The target was a helix-turn-helix domain-containing protein from the Terrabacteria group, and the sequence used may cover just one domain of it. The binding site took in the N-terminal end and several helices with their adjoining loops. The binder was a nanobody (VHH), numbered sequentially along its chain.

Target sequence: MSTTMNPEKRRAELAHFLRNRRSRLAPTQVGLPEAGRRRTPGLRREEVATLANVSVTWYTWLEQGRDIKVSVPVLEGIGRCIIVP

Starting nanobody: QVQLVESGGGLVQAGDSLRVSCAGSGFTIGYYNLGWFRQAPGKEREFVASIDITGSTDYADSVRGRFTISRDNAESMMYLQMNSLKPEDTAVYYCAAASFLNFELDNEKNYKYWGQGTQVTVSS

Computed backbone of the complex, before any changes:
């Protein structure tokens, strides 16, 4: 390998990607009811966290680009929910 | 069960192009960062190219400008288009998959799933 990757930049790029995907998904596209008031389209962080079976704090850290670890079930839950719904 | 299966290898002449493919099954390929590695006889396996879930790519310097990695998540496929092939590109080519939280994609130890490899031979 001739170049060193910058993990902080990659985490920030992933965080931006996840936020954009979340903001484009309607709750009904991921099996949630279209209940209550919504000021903008998209899923809330709490809704993603529930669907992926993680704490909202953990998911928020992911979207902040923090260096965190993930198990395969969590990775698949996030993927199913917002990456490739 | 997760499987990655490479195909499209073969014998070509120096200067030719070849496209190798990687088919994924038993998992959703779109949730994973993907990479190509290669191993020439008697040498260590080395990084060739990677593509993350956002579509960002990286290449080893020895192939940059000649090889193009791509993915088709809907068909569960990854590809490596190899142009201007040289005898030193002769190797077994492996596809591999890593968690989308693994960002050092040139490090083979970060990849969880591996294919069996496809032979590419470039004659001089």
């Amino acid at each position: 390998m001739s170049t060193t990757m910058n993990p902080e930049k990659r985490r920030a790029e992933l965080a931006h990607f996840l936020r954009n995907r979340r903001s484009r998904l309607a709750p009904t596209q991921v099996g949630l009811p279209e209940a209550g008031r919504r000021r903008t389209p998209g899923l809330r962080r709490e809704e993603v966290a529930t669907l992926a079976n993680v704490s909202v704090t953990w998911y928020t850290w992911l979207e902040q680009g923090r260096d965190i670890k993930v198990s395969v079930p969590v990775l698949e839950g996030i993927g199913r929910c917002i990456i490739v719904p | 069960q997760v499987q990655l299966v490479e195909s499209g290898g073969g014998l070509v002449q120096a200067g030719d192009s070849l496209r190798v493919s990687c088919a994924g099954s038993g998992f959703t390929i779109g949730y994973y960062n993907l990479g190509w590695f290669r191993q020439a006889p008697g040498k260590e396996r080395e990084f060739v190219a990677s593509i993350d879930i956002t579509g960002s790519t990286d290449y080893a310097d020895s192939v940059r400008g000649r090889f193009t990695i791509s993915r088709d998540n809907a068909e569960s496929m990854m590809y490596l288009q190899m142009n201007s092939l040289k005898p030193e590109d002769t190797a077994v080519y492996y596809c591999a998959a890593a968690s989308f939280l693994n960002f050092e994609l040139d490090n083979e130890k970060n990849y969880k799933y591996w294919g069996q490899g496809t032979q590419v031979t470039v004659s001089s």

Nothing was measured: all structures were computed, and every outcome came from comparing predicted interfaces. Each mutant was built on the best design so far, called the template, and judged against it.

## Mutant 1: I53L, D58N, L105R

The predicted effect of I53L, D58N and L105R on binding was negative. In the template, Ile53 of CDR2 lay against the target's Leu14, Phe17 and Ile83. Asp58 only grazed target Thr3 and Arg10, and Leu105 of CDR3 had no stable partner. The mutant could not be placed reliably, so no single replacement could be blamed.

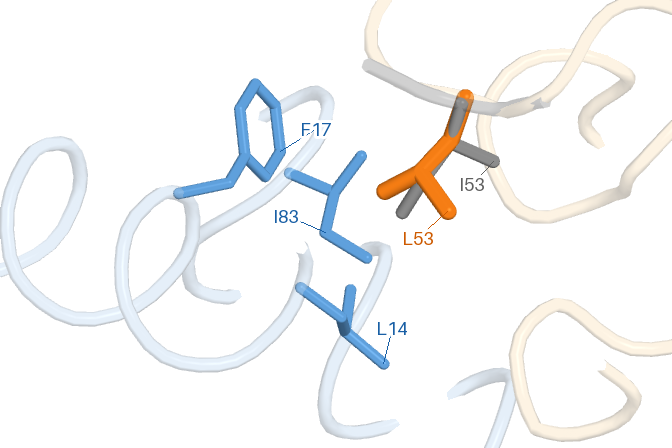
I53L laid onto the earlier design's pose, with the old side chain gray, the new one orange and target Leu14, Phe17 and Ile83 blue. Each close-up shows one of several predicted models, with close polar atoms joined by dashes; a bond that most other predictions lack is treated as absent in the text.

## Mutant 2: F100W

According to the structural model, F100W decreased binding to the target. Phe100 of CDR3 had sat among the target's Leu14, Leu75, Ile78 and Ile83, a hydrophobic pocket between helices. Tryptophan gave no dependable pose, perhaps because its larger ring system did not fit there.

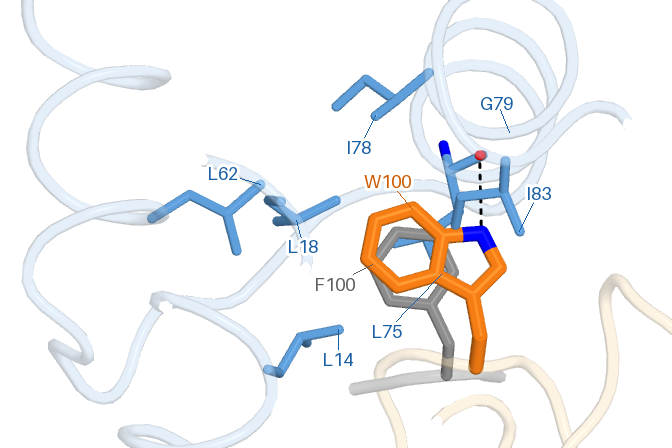
F100W with surrounding target residues, including Leu14, Leu75, Ile78 and Ile83.

## Mutant 3: I53Y, T54L, S56E

In the prediction, I53Y, T54L and S56E rendered the binder less sticky toward the target. Ile53 and Thr54 had both rested on target Phe17, while Ser56 brushed target Arg10 and Glu13. The mutant's position was uncertain. Crowding at Phe17 or repulsion from Glu13 could have contributed, but these CDR2 replacements were not separated.

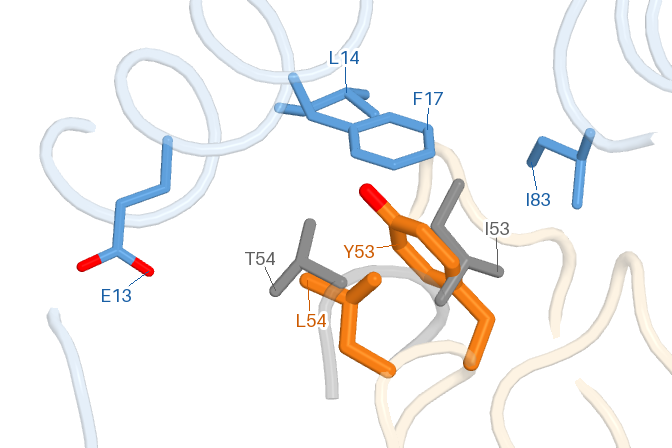
I53Y and T54L with target Glu13, Leu14, Phe17 and Ile83.

## Mutant 4: S56G

The computed effect of S56G on binding was about neutral. Ser56 had made only glancing contact with target Arg10 and Glu13, so there was probably little to lose, and glycine still skimmed Arg10. Elsewhere, the binder's Tyr32 gained a hydrogen bond to target Glu76. The template was retained.

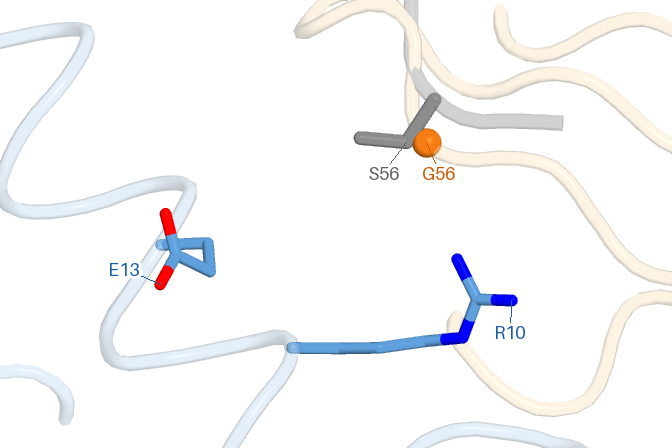
S56G beside target Arg10 and Glu13.

## Mutant 5: S99T

The model indicated that S99T increased binding to the target. Ser99 of CDR3 had hardly reached target Val70 and Leu75, whereas threonine packed against Leu75, plausibly through its added methyl group. Binder Tyr32 also formed a hydrogen bond to target Glu76, though that had brought no clear gain in the S56G mutant. This became the template.

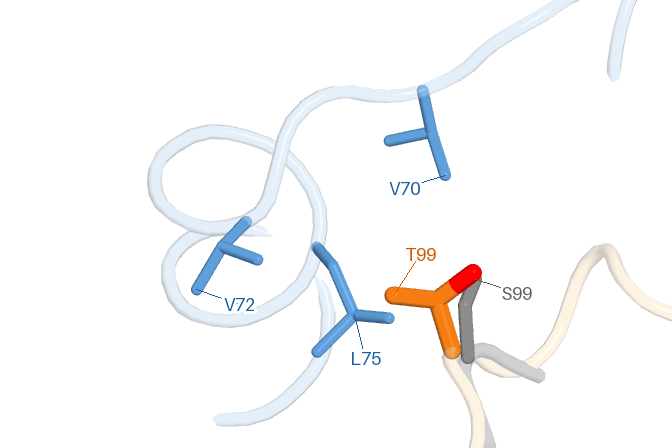
S99T with target Val70, Val72 and Leu75.

## Mutant 6: Y32M

As modelled, Y32M left the binder about as sticky as before. Tyr32 of CDR1 had leaned on target Leu75 and hydrogen-bonded to Glu76, while methionine held no lasting contact. Binder Tyr31 also lost its hydrogen bond to the target's Arg80 backbone. The contacts did not explain why these losses cost so little. Tyr32 stayed.

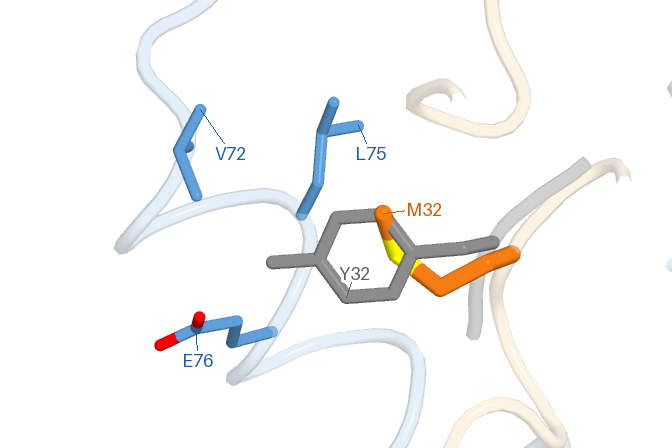
Y32M near target Val72, Leu75 and Glu76.

## Mutant 7: Y32L, Y59T, F103W

The predicted effect of Y32L, Y59T and F103W was strongly negative. In the template, Tyr32 engaged target Leu75 and Glu76, Tyr59 of CDR2 grazed target Ser2, and Phe103 of CDR3 covered target Arg10, Arg11 and Leu14. No trustworthy pose emerged for the mutant. Since Tyr32 had already proved replaceable, the bulk of Trp103 was a plausible cause, though it was not tested alone.

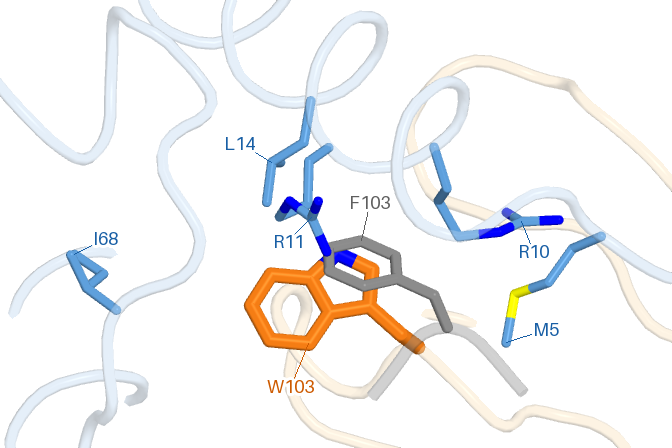
F103W with target Met5, Arg10, Arg11, Leu14 and Ile68.

## Mutant 8: F103V

According to the model, F103V increased binding. Valine gave up the phenylalanine's contacts with target Arg11 and Leu14, but packed on Pro7 and Arg10, and its backbone hydrogen-bonded to Arg10. Binder Asp58 now met target Thr4 and bonded to the Met5 backbone, while binder Leu105 reached Arg10. The smaller side chain may have let the nanobody settle closer to the target's N-terminal end. This mutant became the template.

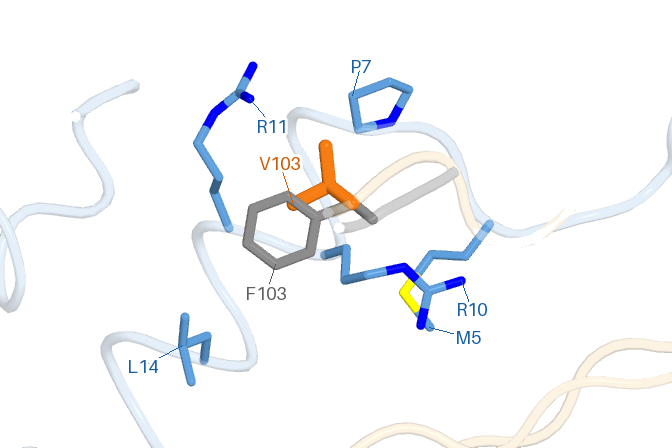
F103V with target Met5, Pro7, Arg10, Arg11 and Leu14.

## Mutant 9: I53L

In the prediction, I53L alone made the binder less sticky. Ile53 lay on target Leu14 and Phe17 in this template, and leucine kept both while adding Ile83, so the contacts did not account for the decline. Isoleucine's branch close to the backbone may have suited the surface or the CDR2 loop better.

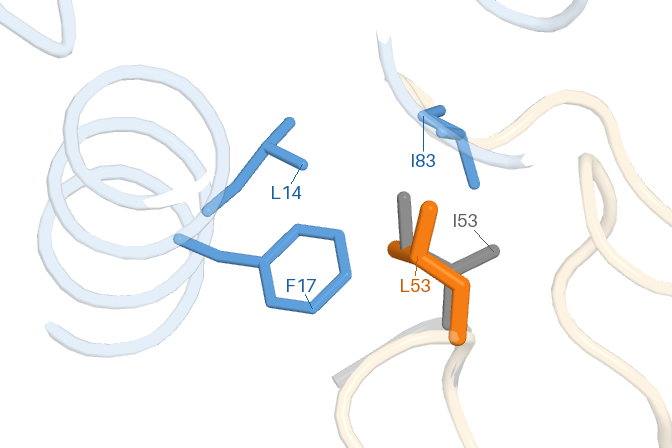
I53L against target Leu14, Phe17 and Ile83.

## Mutant 10: Y31H, T57I, K112R

The computed effect of Y31H, T57I and K112R on binding was positive. Tyr31 of CDR1 had packed along target Glu76, Gly79, Arg80 and Ile83, with a hydrogen bond to the Arg80 backbone. Histidine kept that bond and added others to Glu76 and the backbones of Gly79 and Val84. Its compact polar ring seemed suited to this helix end. Position 57 in CDR2 stayed out of steady contact, and Arg112 in CDR3 touched target Val72 as lysine had.

Elsewhere, binder Leu101 traded target Val70 for Leu75, Tyr32 and Ile53 gained packing, and the Asp58 bond and Leu105 contact acquired with F103V lapsed. His31 was the likeliest contributor, but was not isolated. All three replacements entered the template.

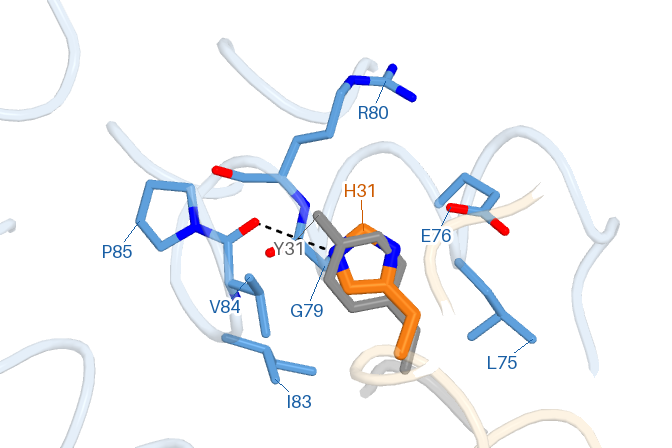
Y31H with nearby target residues, including Glu76, Gly79, Arg80, Ile83 and Val84.

## Mutant 11: D52L

The structural model suggested that D52L left binding essentially unaffected. Asp52 of CDR2 had formed a salt bridge with target Arg10 in the starting design, but scarcely touched it in this template, and leucine did no more. Binder Thr54, Ser56 and Asp58 picked up some packing without clear benefit. Aspartate was kept.

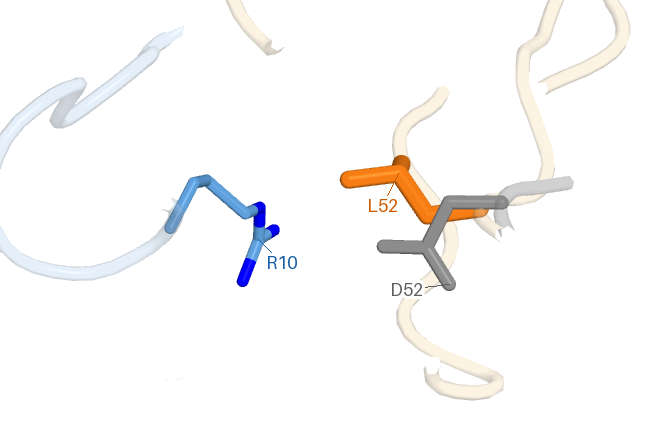
D52L beside target Arg10.

## Mutant 12: T28P

As modelled, T28P made the binder no more or less sticky. Proline rested on target Val84 just as Thr28 of CDR1 had. Binder Thr99 gained contact with target Val72, while His31 lost its bonds to target Glu76 and Val84, and Ile53 left target Ile83. The template did not change.

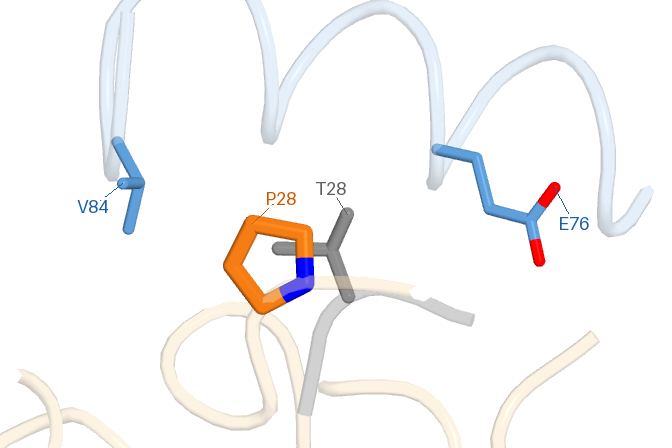
T28P with target Glu76 and Val84.

## Mutant 13: R112G

The predicted effect of R112G on binding was roughly neutral. Glycine lost the arginine's contact with target Val72, and binder Asp58 gained one with target Met5. The Val72 contact appeared dispensable, which also argued against K112R having driven the earlier gain. Arg112 remained.

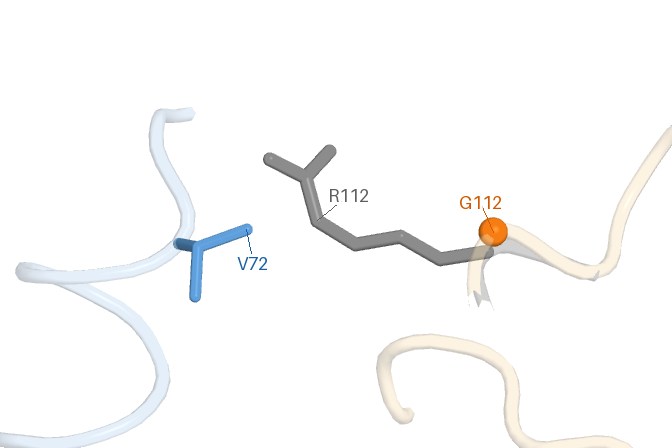
R112G near target Val72.

## Mutant 14: S56T

According to the model, S56T left binding about the same. Serine had brushed target Glu13, and threonine brushed both Glu13 and Arg10. The extra methyl group apparently found no firm hold among these charged residues, and the replacement was not adopted.

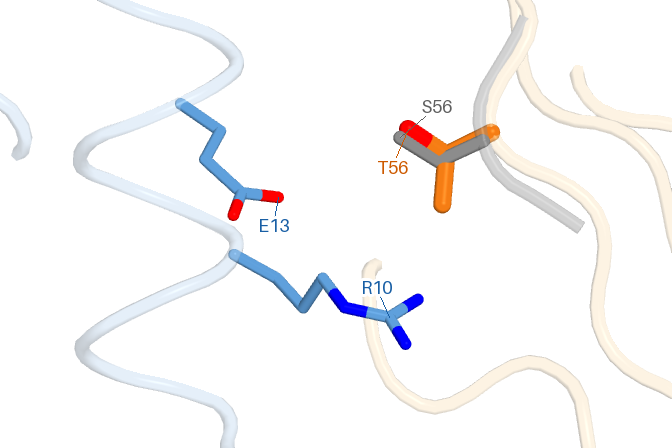
S56T beside target Arg10 and Glu13.

## Mutant 15: G30A, L105V, N107D

In the prediction, G30A, L105V and N107D rendered the binder stickier. Gly30 of CDR1 had only skimmed target Ile83 and Val84. Alanine packed on Val84, while binder Thr28 and His31 let go of it. In CDR3, Val105 lay against target Thr4 and Arg10 where leucine had lacked a steady partner, and position 107 had none before or after.

Binder Asp58 regained its bond to the target's Met5 backbone, framework Asp61 reached target Ser2, and Tyr32 packed on target Leu75. Small nonpolar side chains may have fitted both edges of the site more closely, although the credit could not be divided. All three replacements joined the template.

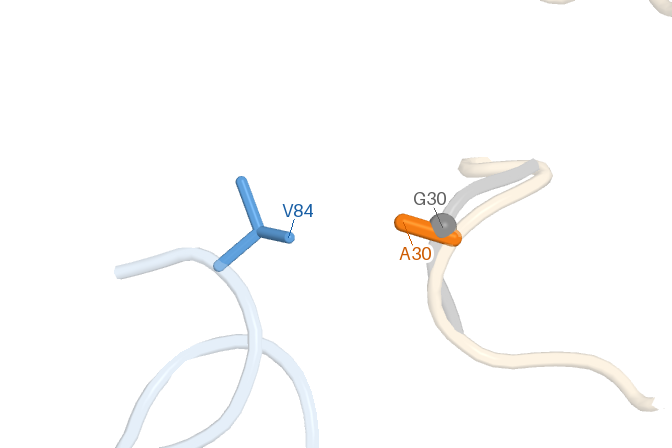
G30A next to target Val84.

## Mutant 16: F100M

The computed effect of F100M on binding was strongly negative. Phe100 had filled the pocket of target Leu14, Leu75, Ile78 and Ile83, whereas methionine lay by Lys69, Val70 and Ser71 in an altered pose. Binder Leu101 moved onto target Leu14 and Thr99 made a backbone hydrogen bond with target Val72, but His31 lost its bonds to target Glu76 and Gly79 and its packing on Arg80. A flexible chain apparently could not anchor the loop as the phenyl ring had.

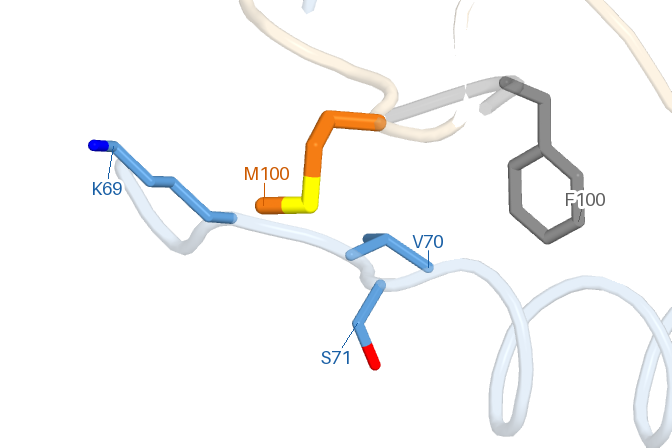
F100M with target Lys69, Val70 and Ser71, the old binder laid onto the new pose.

## Mutant 17: S56A

The model indicated that S56A left binding largely unaffected. In this template Ser56 hydrogen-bonded to target Glu13, while alanine only grazed target Met5 and Arg10. That bond seemed to be worth little, consistent with the tolerance of glycine and threonine here. Serine was retained.

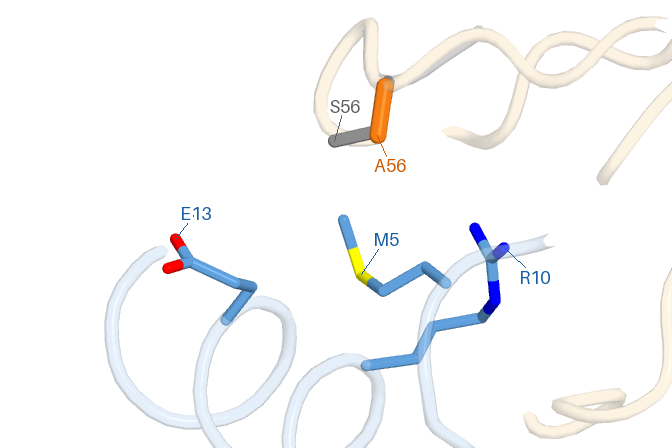
S56A with target Met5, Arg10 and Glu13.

## Final design

The best design was mutant 15, carrying G30A, Y31H, T57I, S99T, F103V, L105V, N107D and K112R. Its predicted binding was far better than that of the starting nanobody, and its interface was modelled with confidence.

Final sequence: QVQLVESGGGLVQAGDSLRVSCAGSGFTIAHYNLGWFRQAPGKEREFVASIDITGSIDYADSVRGRFTISRDNAESMMYLQMNSLKPEDTAVYYCAAATFLNVEVDDEKNYRYWGQGTQVTVSS

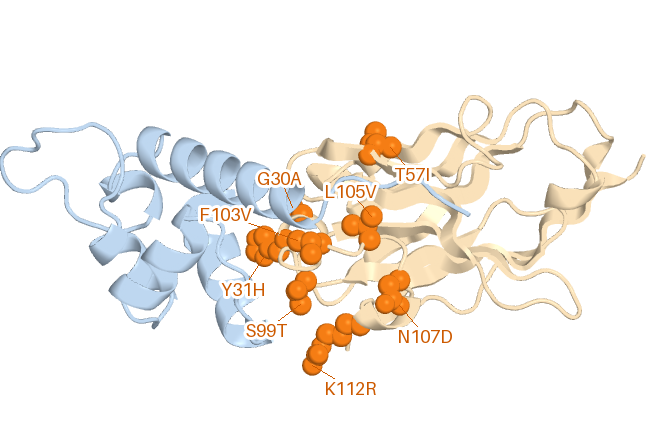
The whole final complex, with the target pale blue, the binder pale orange and side chains that differ from the start as orange spheres.

## What the predictions favored

The predictions favored a hydrophobic center, with binder Phe100 in the pocket of target Leu14, Leu75, Ile78 and Ile83, Ile53 on target Leu14, Phe17 and Ile83, and Thr99 against target Leu75. Shape mattered as well as hydrophobicity, since leucine was a poorer substitute at position 53.

Toward the target's N-terminus, valine was preferred to phenylalanine at binder position 103. Val105 packed alongside it, and Asp52 and Asp58 formed salt bridges with target Arg10 in the final model. At the other edge, binder His31 offered hydrogen bonds to target Glu76 and the Gly79 backbone, while Ala30 covered target Val84. Ala30, His31 and Val105 were supported only as parts of combined mutants.

Binder positions 28, 32, 52, 56 and 112 tolerated the single replacements tried. The predictions argued against tryptophan or methionine at position 100, leucine at 53 and, less certainly, bulkier rings at 53 and 103.